# Side chains at the interface of a minibinder and a DUF6966 protein

The target, a DUF6966 domain-containing protein from Xanthomonadaceae: MDDRAAQLDELIRELSALCDLLARDSACEWRRHFVSCLHQAEALTDNPLDQQSLNLLSGSVMSVFGGMGSFNDYVPFKHGRLIAGMEALDEASGRVHEAALALRVIAVRD

The starting design, a 73-residue minibinder: SNELTPESFQEFLRDGALETKDPSVKLVFKYALVLAGGLSAEEGVEALFELAAANLSPEGYEEVARRYRAFRN

The site centres on target loop residues between Val75 and Ala88, including nonpolar Pro76, Phe77 and Leu82, with acidic residues nearby. On the binder's second helix, Leu27 and Tyr31 lie against the loop, Lys26 rests on target Asp90, and Lys30 hydrogen-bonds to the backbone of target Asn72. From the third helix, Leu51, Ala54 and Asn55 meet target Gly80 to Leu82.

All structures and effects here come from comparing computed models, and none is measured. Each mutant is built on and compared with the current lead, the best design so far. Substitutions are always in the binder.

## The ends of the second helix

Is the Pro23Arg mutant expected to bind worse than the starting design?

Prediction: Yes, it is worse. Pro23 only grazes target Glu87. Arginine might seem a good match for that acid, but the mutant cannot be placed reliably on the target, so no contact explains the loss. The start remains the lead.

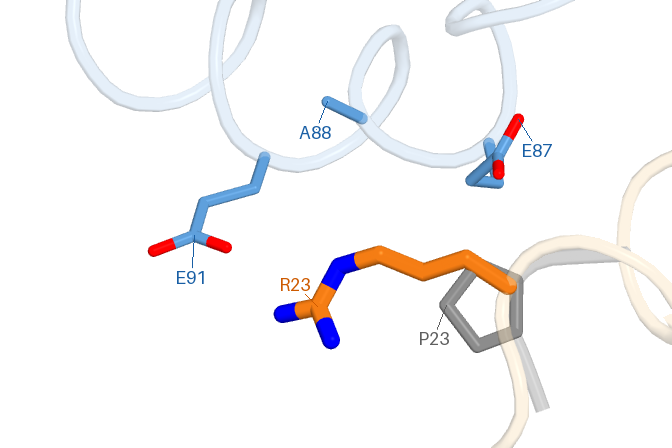
Pro23Arg beside target Glu87, Ala88 and Glu91, with the old side chain gray, the new one orange and target residues blue. The close-ups each come from a single predicted structure, whose polar contacts are dashed; the discussion ignores those that don't recur across predictions.

Where does Gly37Arg stand relative to the current lead in modelled binding?

Prediction: Ahead, and it is carried forward. Gly37 has no stable contact, whereas arginine forms a salt bridge with target Asp73, the likely source of the gain. Binder Lys30 also trades target Asn72 and Val75 for a salt bridge with Asp90, and binder Leu27 picks up target Glu87.

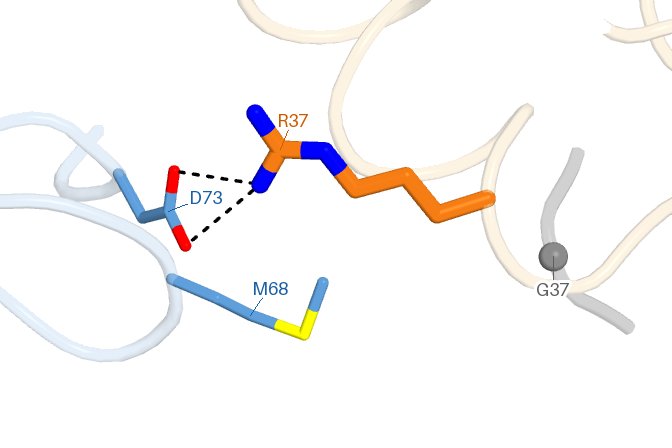
Gly37Arg with target Met68 and Asp73.

Is Pro23Arg with Leu51Gly worth pursuing?

Prediction: Yes, it should bind better, and both substitutions join the lead. Where proline touches only target Glu87, Arg23 also lies against Ala88 and Glu91 and forms a salt bridge with the latter. Gly51 gives up leucine's contact with target Gly80, which binder Tyr31 now reaches. Since Pro23Arg loses on the starting design, its effect seems to depend on Arg37, Gly51 or both.

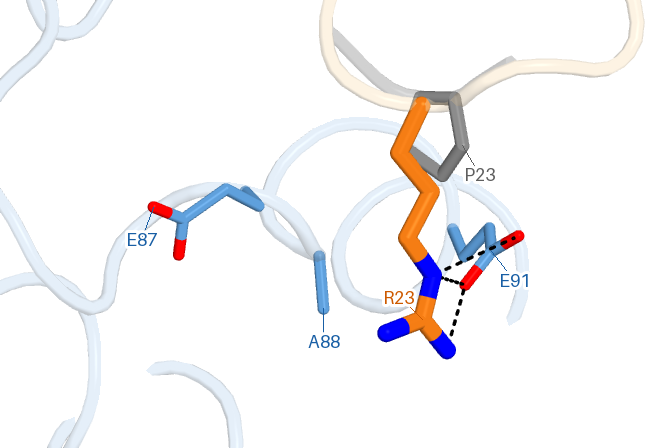
Pro23Arg with target Glu87, Ala88 and Glu91.

## The target loop and its acidic border

Should Lys30Ile with Ala54Arg go into an affinity-maturation round?

Prediction: No; the pair is expected to undermine binding severely. In the lead, Lys30 pairs with target Asp90, and Ala54 makes a backbone hydrogen bond with target Arg81. The mutant has no dependable bound model. Isoleucine cannot keep the salt bridge, and arginine may repel Arg81, but their effects cannot be separated.

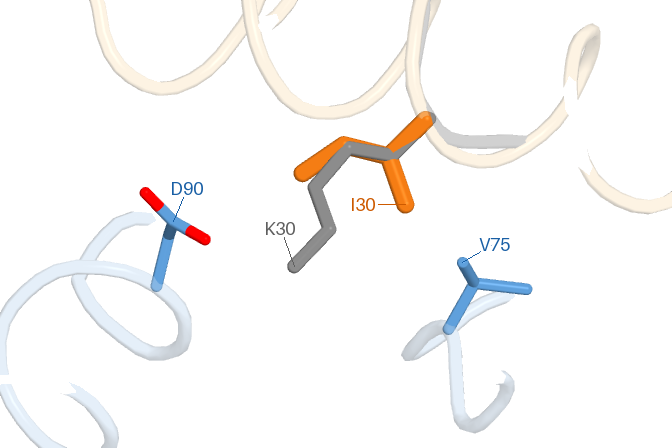
Lys30Ile laid onto the lead's pose, with target Val75 and Asp90.

Is the reversion Arg23Pro predicted to bind worse than the current lead?

Prediction: Yes, it is worse. Proline merely brushes target Glu87, losing the contact with Ala88 and the salt bridge to Glu91. This single substitution shows that Arg23 contributes in this background.

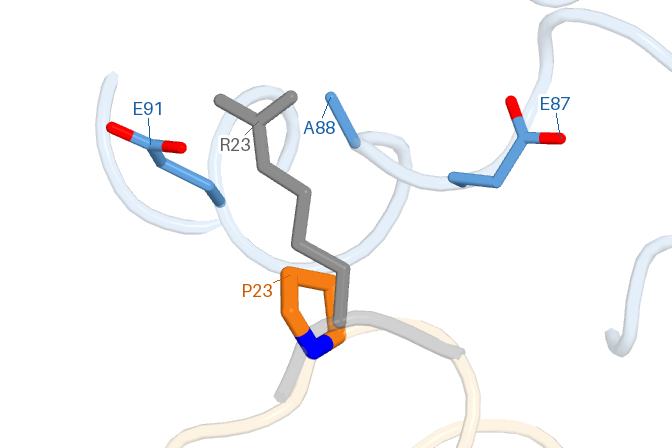
Arg23Pro with target Glu87, Ala88 and Glu91.

Where does Tyr31Phe stand against the current lead in computed binding?

Prediction: Far behind. Tyr31 sits against target Val75, Phe77 and Gly80, and removing just its hydroxyl leaves the binder's placement uncertain. No hydrogen bond from that hydroxyl to the target is seen, so the contacts do not explain so large a loss.

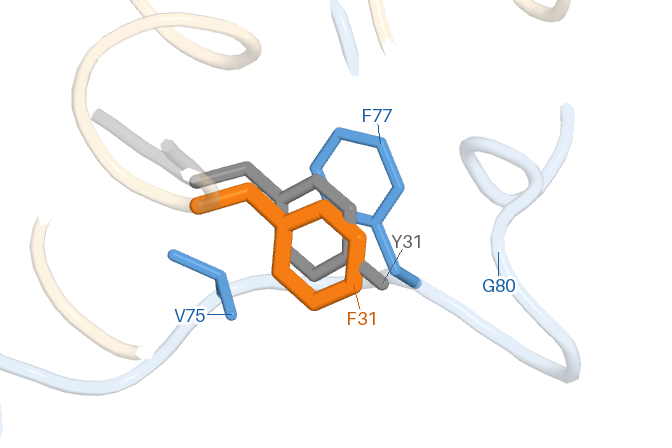
Tyr31Phe with target Val75, Phe77 and Gly80.

Does Leu27Val with Ala54Gln merit further work?

Prediction: No, it is expected to bind far worse. Leu27 spans target Pro76, Phe77, Leu82 and Glu87, and no convincing complex emerges for the mutant. The shorter valine may underfill this largely nonpolar patch, or glutamine may disturb the backbone bond to target Arg81.

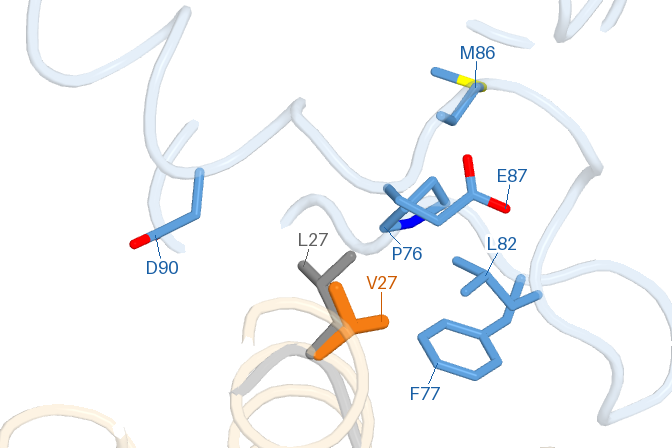
Leu27Val laid onto the lead's pose, with target residues including Pro76, Phe77, Leu82 and Glu87.

Should Arg23Ile go forward into affinity maturation?

Prediction: No; modelled binding falls sharply. Isoleucine keeps target Glu87 but loses Ala88 and the Glu91 salt bridge, while binder Leu27 slips off target Pro76. A short, branched, uncharged side chain seems a poor replacement for arginine here.

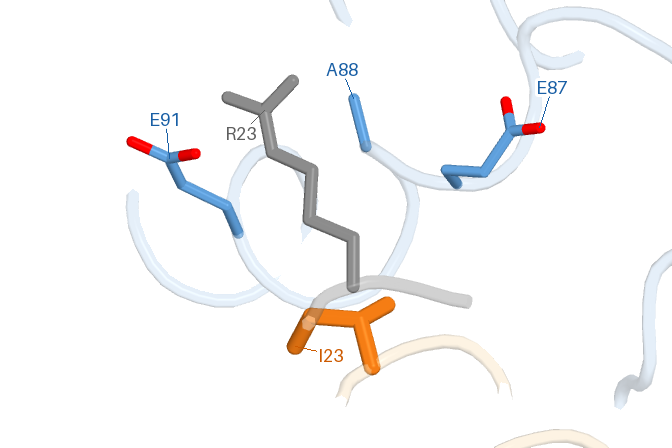
Arg23Ile with target Glu87, Ala88 and Glu91.

Is Arg23Tyr with Ala54Glu expected to bind less well than the current lead?

Prediction: Yes, far less well, and its position on the target is unresolved. Tyrosine cannot reproduce arginine's salt bridge with target Glu91. Glutamate adds bulk and charge where Ala54 bonds through the backbone to target Arg81. Either substitution could be responsible.

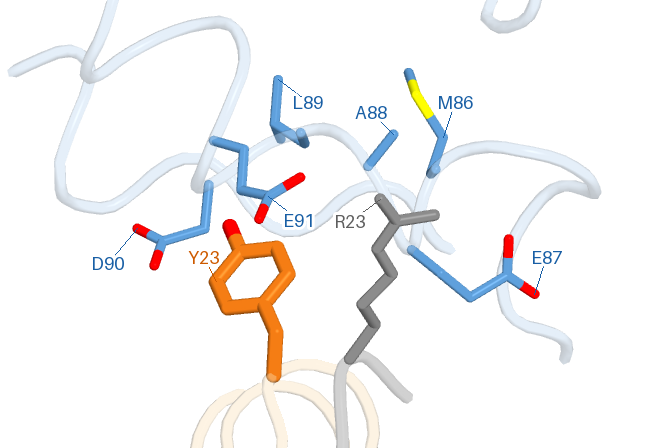
Arg23Tyr with the target stretch from Met86 to Glu91.

How does Arg23Pro with Gly38Ser compare with the current lead in predicted binding?

Prediction: It falls behind. Proline again skims target Glu87 and forfeits Ala88 and Glu91. Binder position 38 makes no lasting contact as glycine or serine, so the loss probably comes from Arg23Pro, which also loses alone.

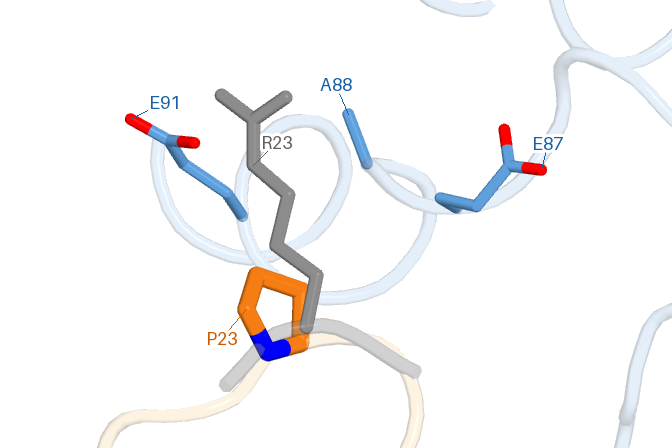
Arg23Pro near target Glu87, Ala88 and Glu91.

Is the Ser24Val mutant worth pursuing?

Prediction: Yes, it should bind better, and it becomes the current lead. Serine scarcely reaches target Leu82 and Glu87, whereas valine packs against both. Its methyl groups probably suit the leucine and the hydrocarbon part of the glutamate better than a small polar side chain does.

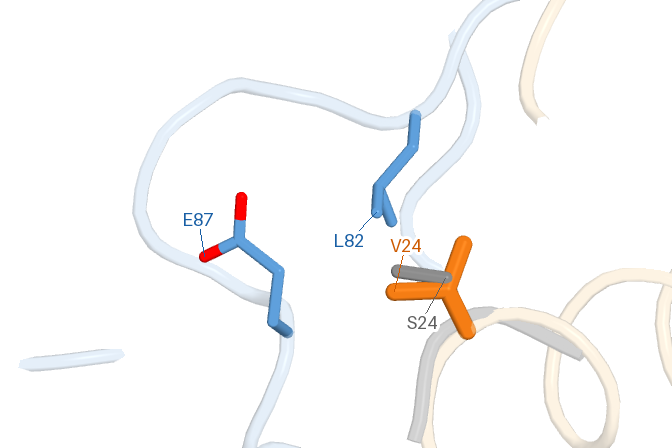
Ser24Val with target Leu82 and Glu87.

Does Arg23Leu with Tyr31Phe belong in an affinity-maturation round?

Prediction: No; it is expected to weaken binding. Leu23 still covers target Glu87, Ala88 and Glu91 but lacks the salt bridge, while Phe31 retains target Val75, Phe77 and Gly80. The missing charge, the missing hydroxyl or both may matter. The loss is milder than with Tyr31Phe alone, perhaps because Val24 is now present.

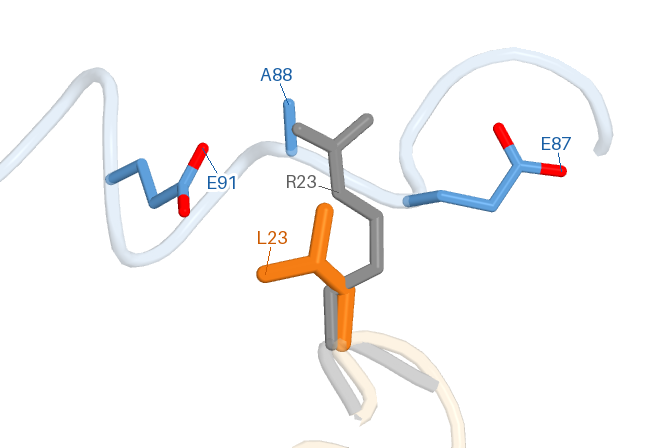
Arg23Leu with target Glu87, Ala88 and Glu91.

## The target's aspartates and loop backbone

Is Lys30Tyr with Arg37Asp predicted to bind worse than the current lead?

Prediction: Yes, much worse, with no trustworthy bound arrangement. Lys30 and Arg37 pair with target Asp90 and Asp73, respectively. Neither replacement can keep its salt bridge, and the new aspartate would probably repel Asp73.

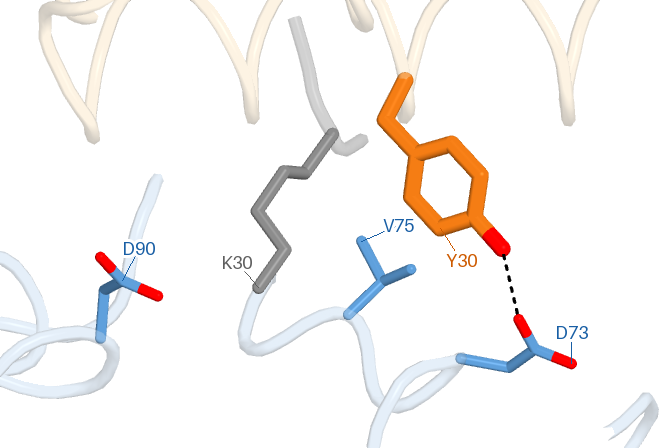
Lys30Tyr with target Asp73, Val75 and Asp90.

Where does Asn55Tyr stand beside the current lead in modelled binding?

Prediction: A long way behind. Asn55 hydrogen-bonds to the backbone of target Gly80 and Leu82 and leans on Arg81. The mutant cannot be positioned with confidence, plausibly because a bulky ring cannot copy a compact amide that both donates and accepts hydrogen bonds.

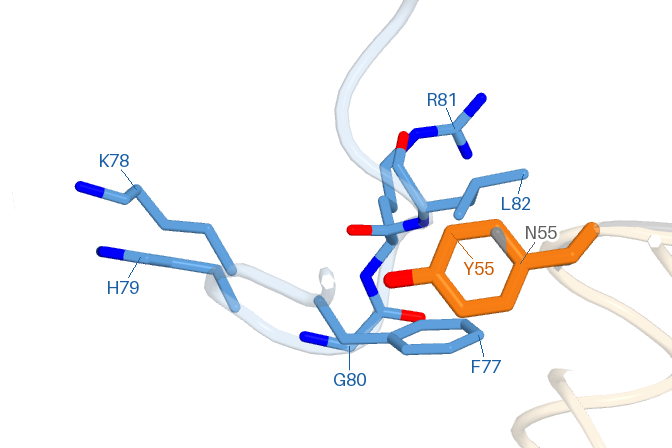
Asn55Tyr laid onto the lead's pose, with target Phe77 through Leu82.

## The middle of the second helix

Is Lys26Leu with Tyr31Ala worth taking further?

Prediction: No, it is expected to bind worse. Leu26 rests on target Asp90 as lysine does, though without a complementary charge. Ala31 keeps target Val75 and Phe77 but no longer reaches Gly80. Reduced coverage of the loop is a plausible cause, but neither substitution is tested alone.

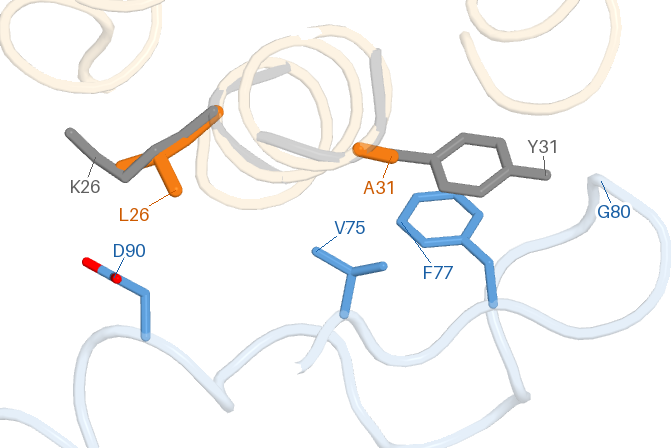
Tyr31Ala and Lys26Leu with target Val75, Phe77, Gly80 and Asp90.

Should affinity maturation include Tyr31Met with Val34Phe?

Prediction: No; computed binding drops steeply. Met31 holds target Phe77 but loses Val75 and Gly80. Phe34 contacts target Val75 in place of Asp73, and binder Lys30 gains packing against target Asp90. These new contacts apparently do not make up for the old ones.

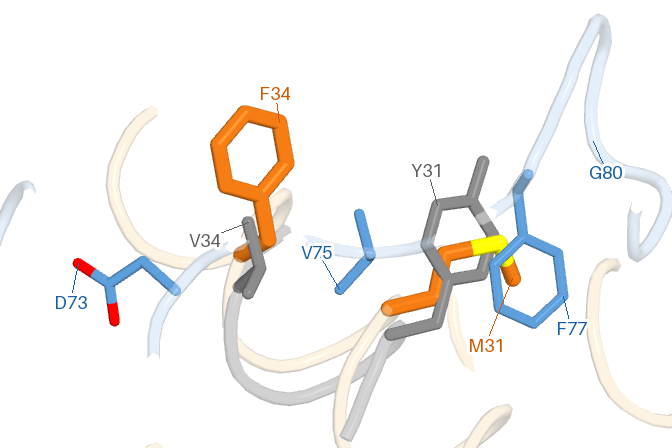
Tyr31Met and Val34Phe with target Asp73, Val75, Phe77 and Gly80.

Is Lys30Arg with Tyr31Glu expected to be a weaker binder than the current lead?

Prediction: Yes, far weaker, and no reliable complex is obtained. Arginine preserves the charge that pairs with target Asp90, though with a different shape. Glutamate would put a charge where tyrosine covers nonpolar target Val75 and Phe77. That is chemically the likelier problem, but this mutant does not isolate it.

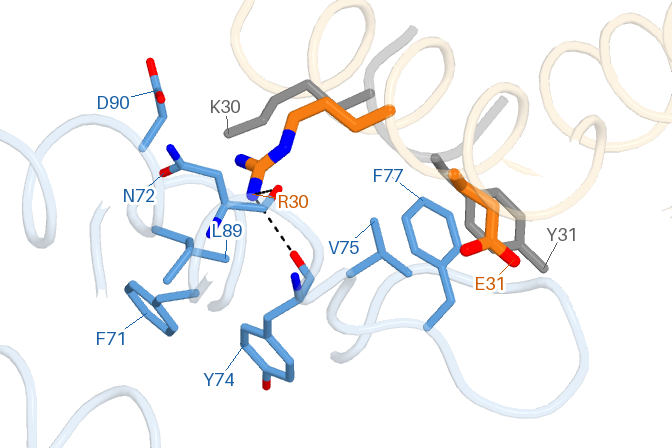
Tyr31Glu and Lys30Arg with target residues including Val75, Phe77 and Asp90.

## The whole interface

The best design carries Pro23Arg, Ser24Val, Gly37Arg and Leu51Gly. It is predicted to bind far better than the start, and its interface is modelled with confidence.

Its sequence: SNELTPESFQEFLRDGALETKDRVVKLVFKYALVLARGLSAEEGVEALFEGAAANLSPEGYEEVARRYRAFRN

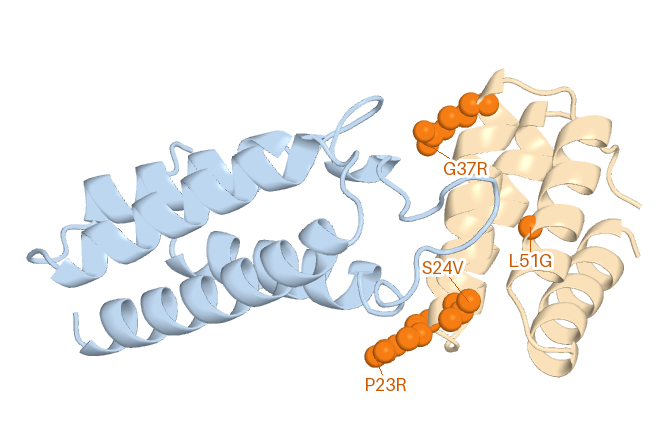
The final complex, with the target pale blue, the binder pale orange and side chains that differ from the start as orange spheres.

The predictions favor a binder that covers the target's nonpolar loop residues and meets the surrounding acids with long, positive side chains. Binder Arg37 pairs with target Asp73, Lys30 with Asp90, and Arg23 with Glu91, although Arg23 is seen to help only in designs carrying Arg37 and Gly51.

For packing, the favored binder residues are valine at 24, leucine at 27 and tyrosine at 31, with Lys26 and Val34 alongside. On the third helix, small Ala54 and the amide of Asn55 secure the target loop from Gly80 to Leu82 through backbone hydrogen bonds.

The predictions argue against removing the salt-bridging charges, replacing Tyr31 even with phenylalanine, or putting a bulky ring at 55. Shortening Leu27 and enlarging Ala54 also look unfavorable, although that evidence, like that for Lys30, comes only from paired substitutions.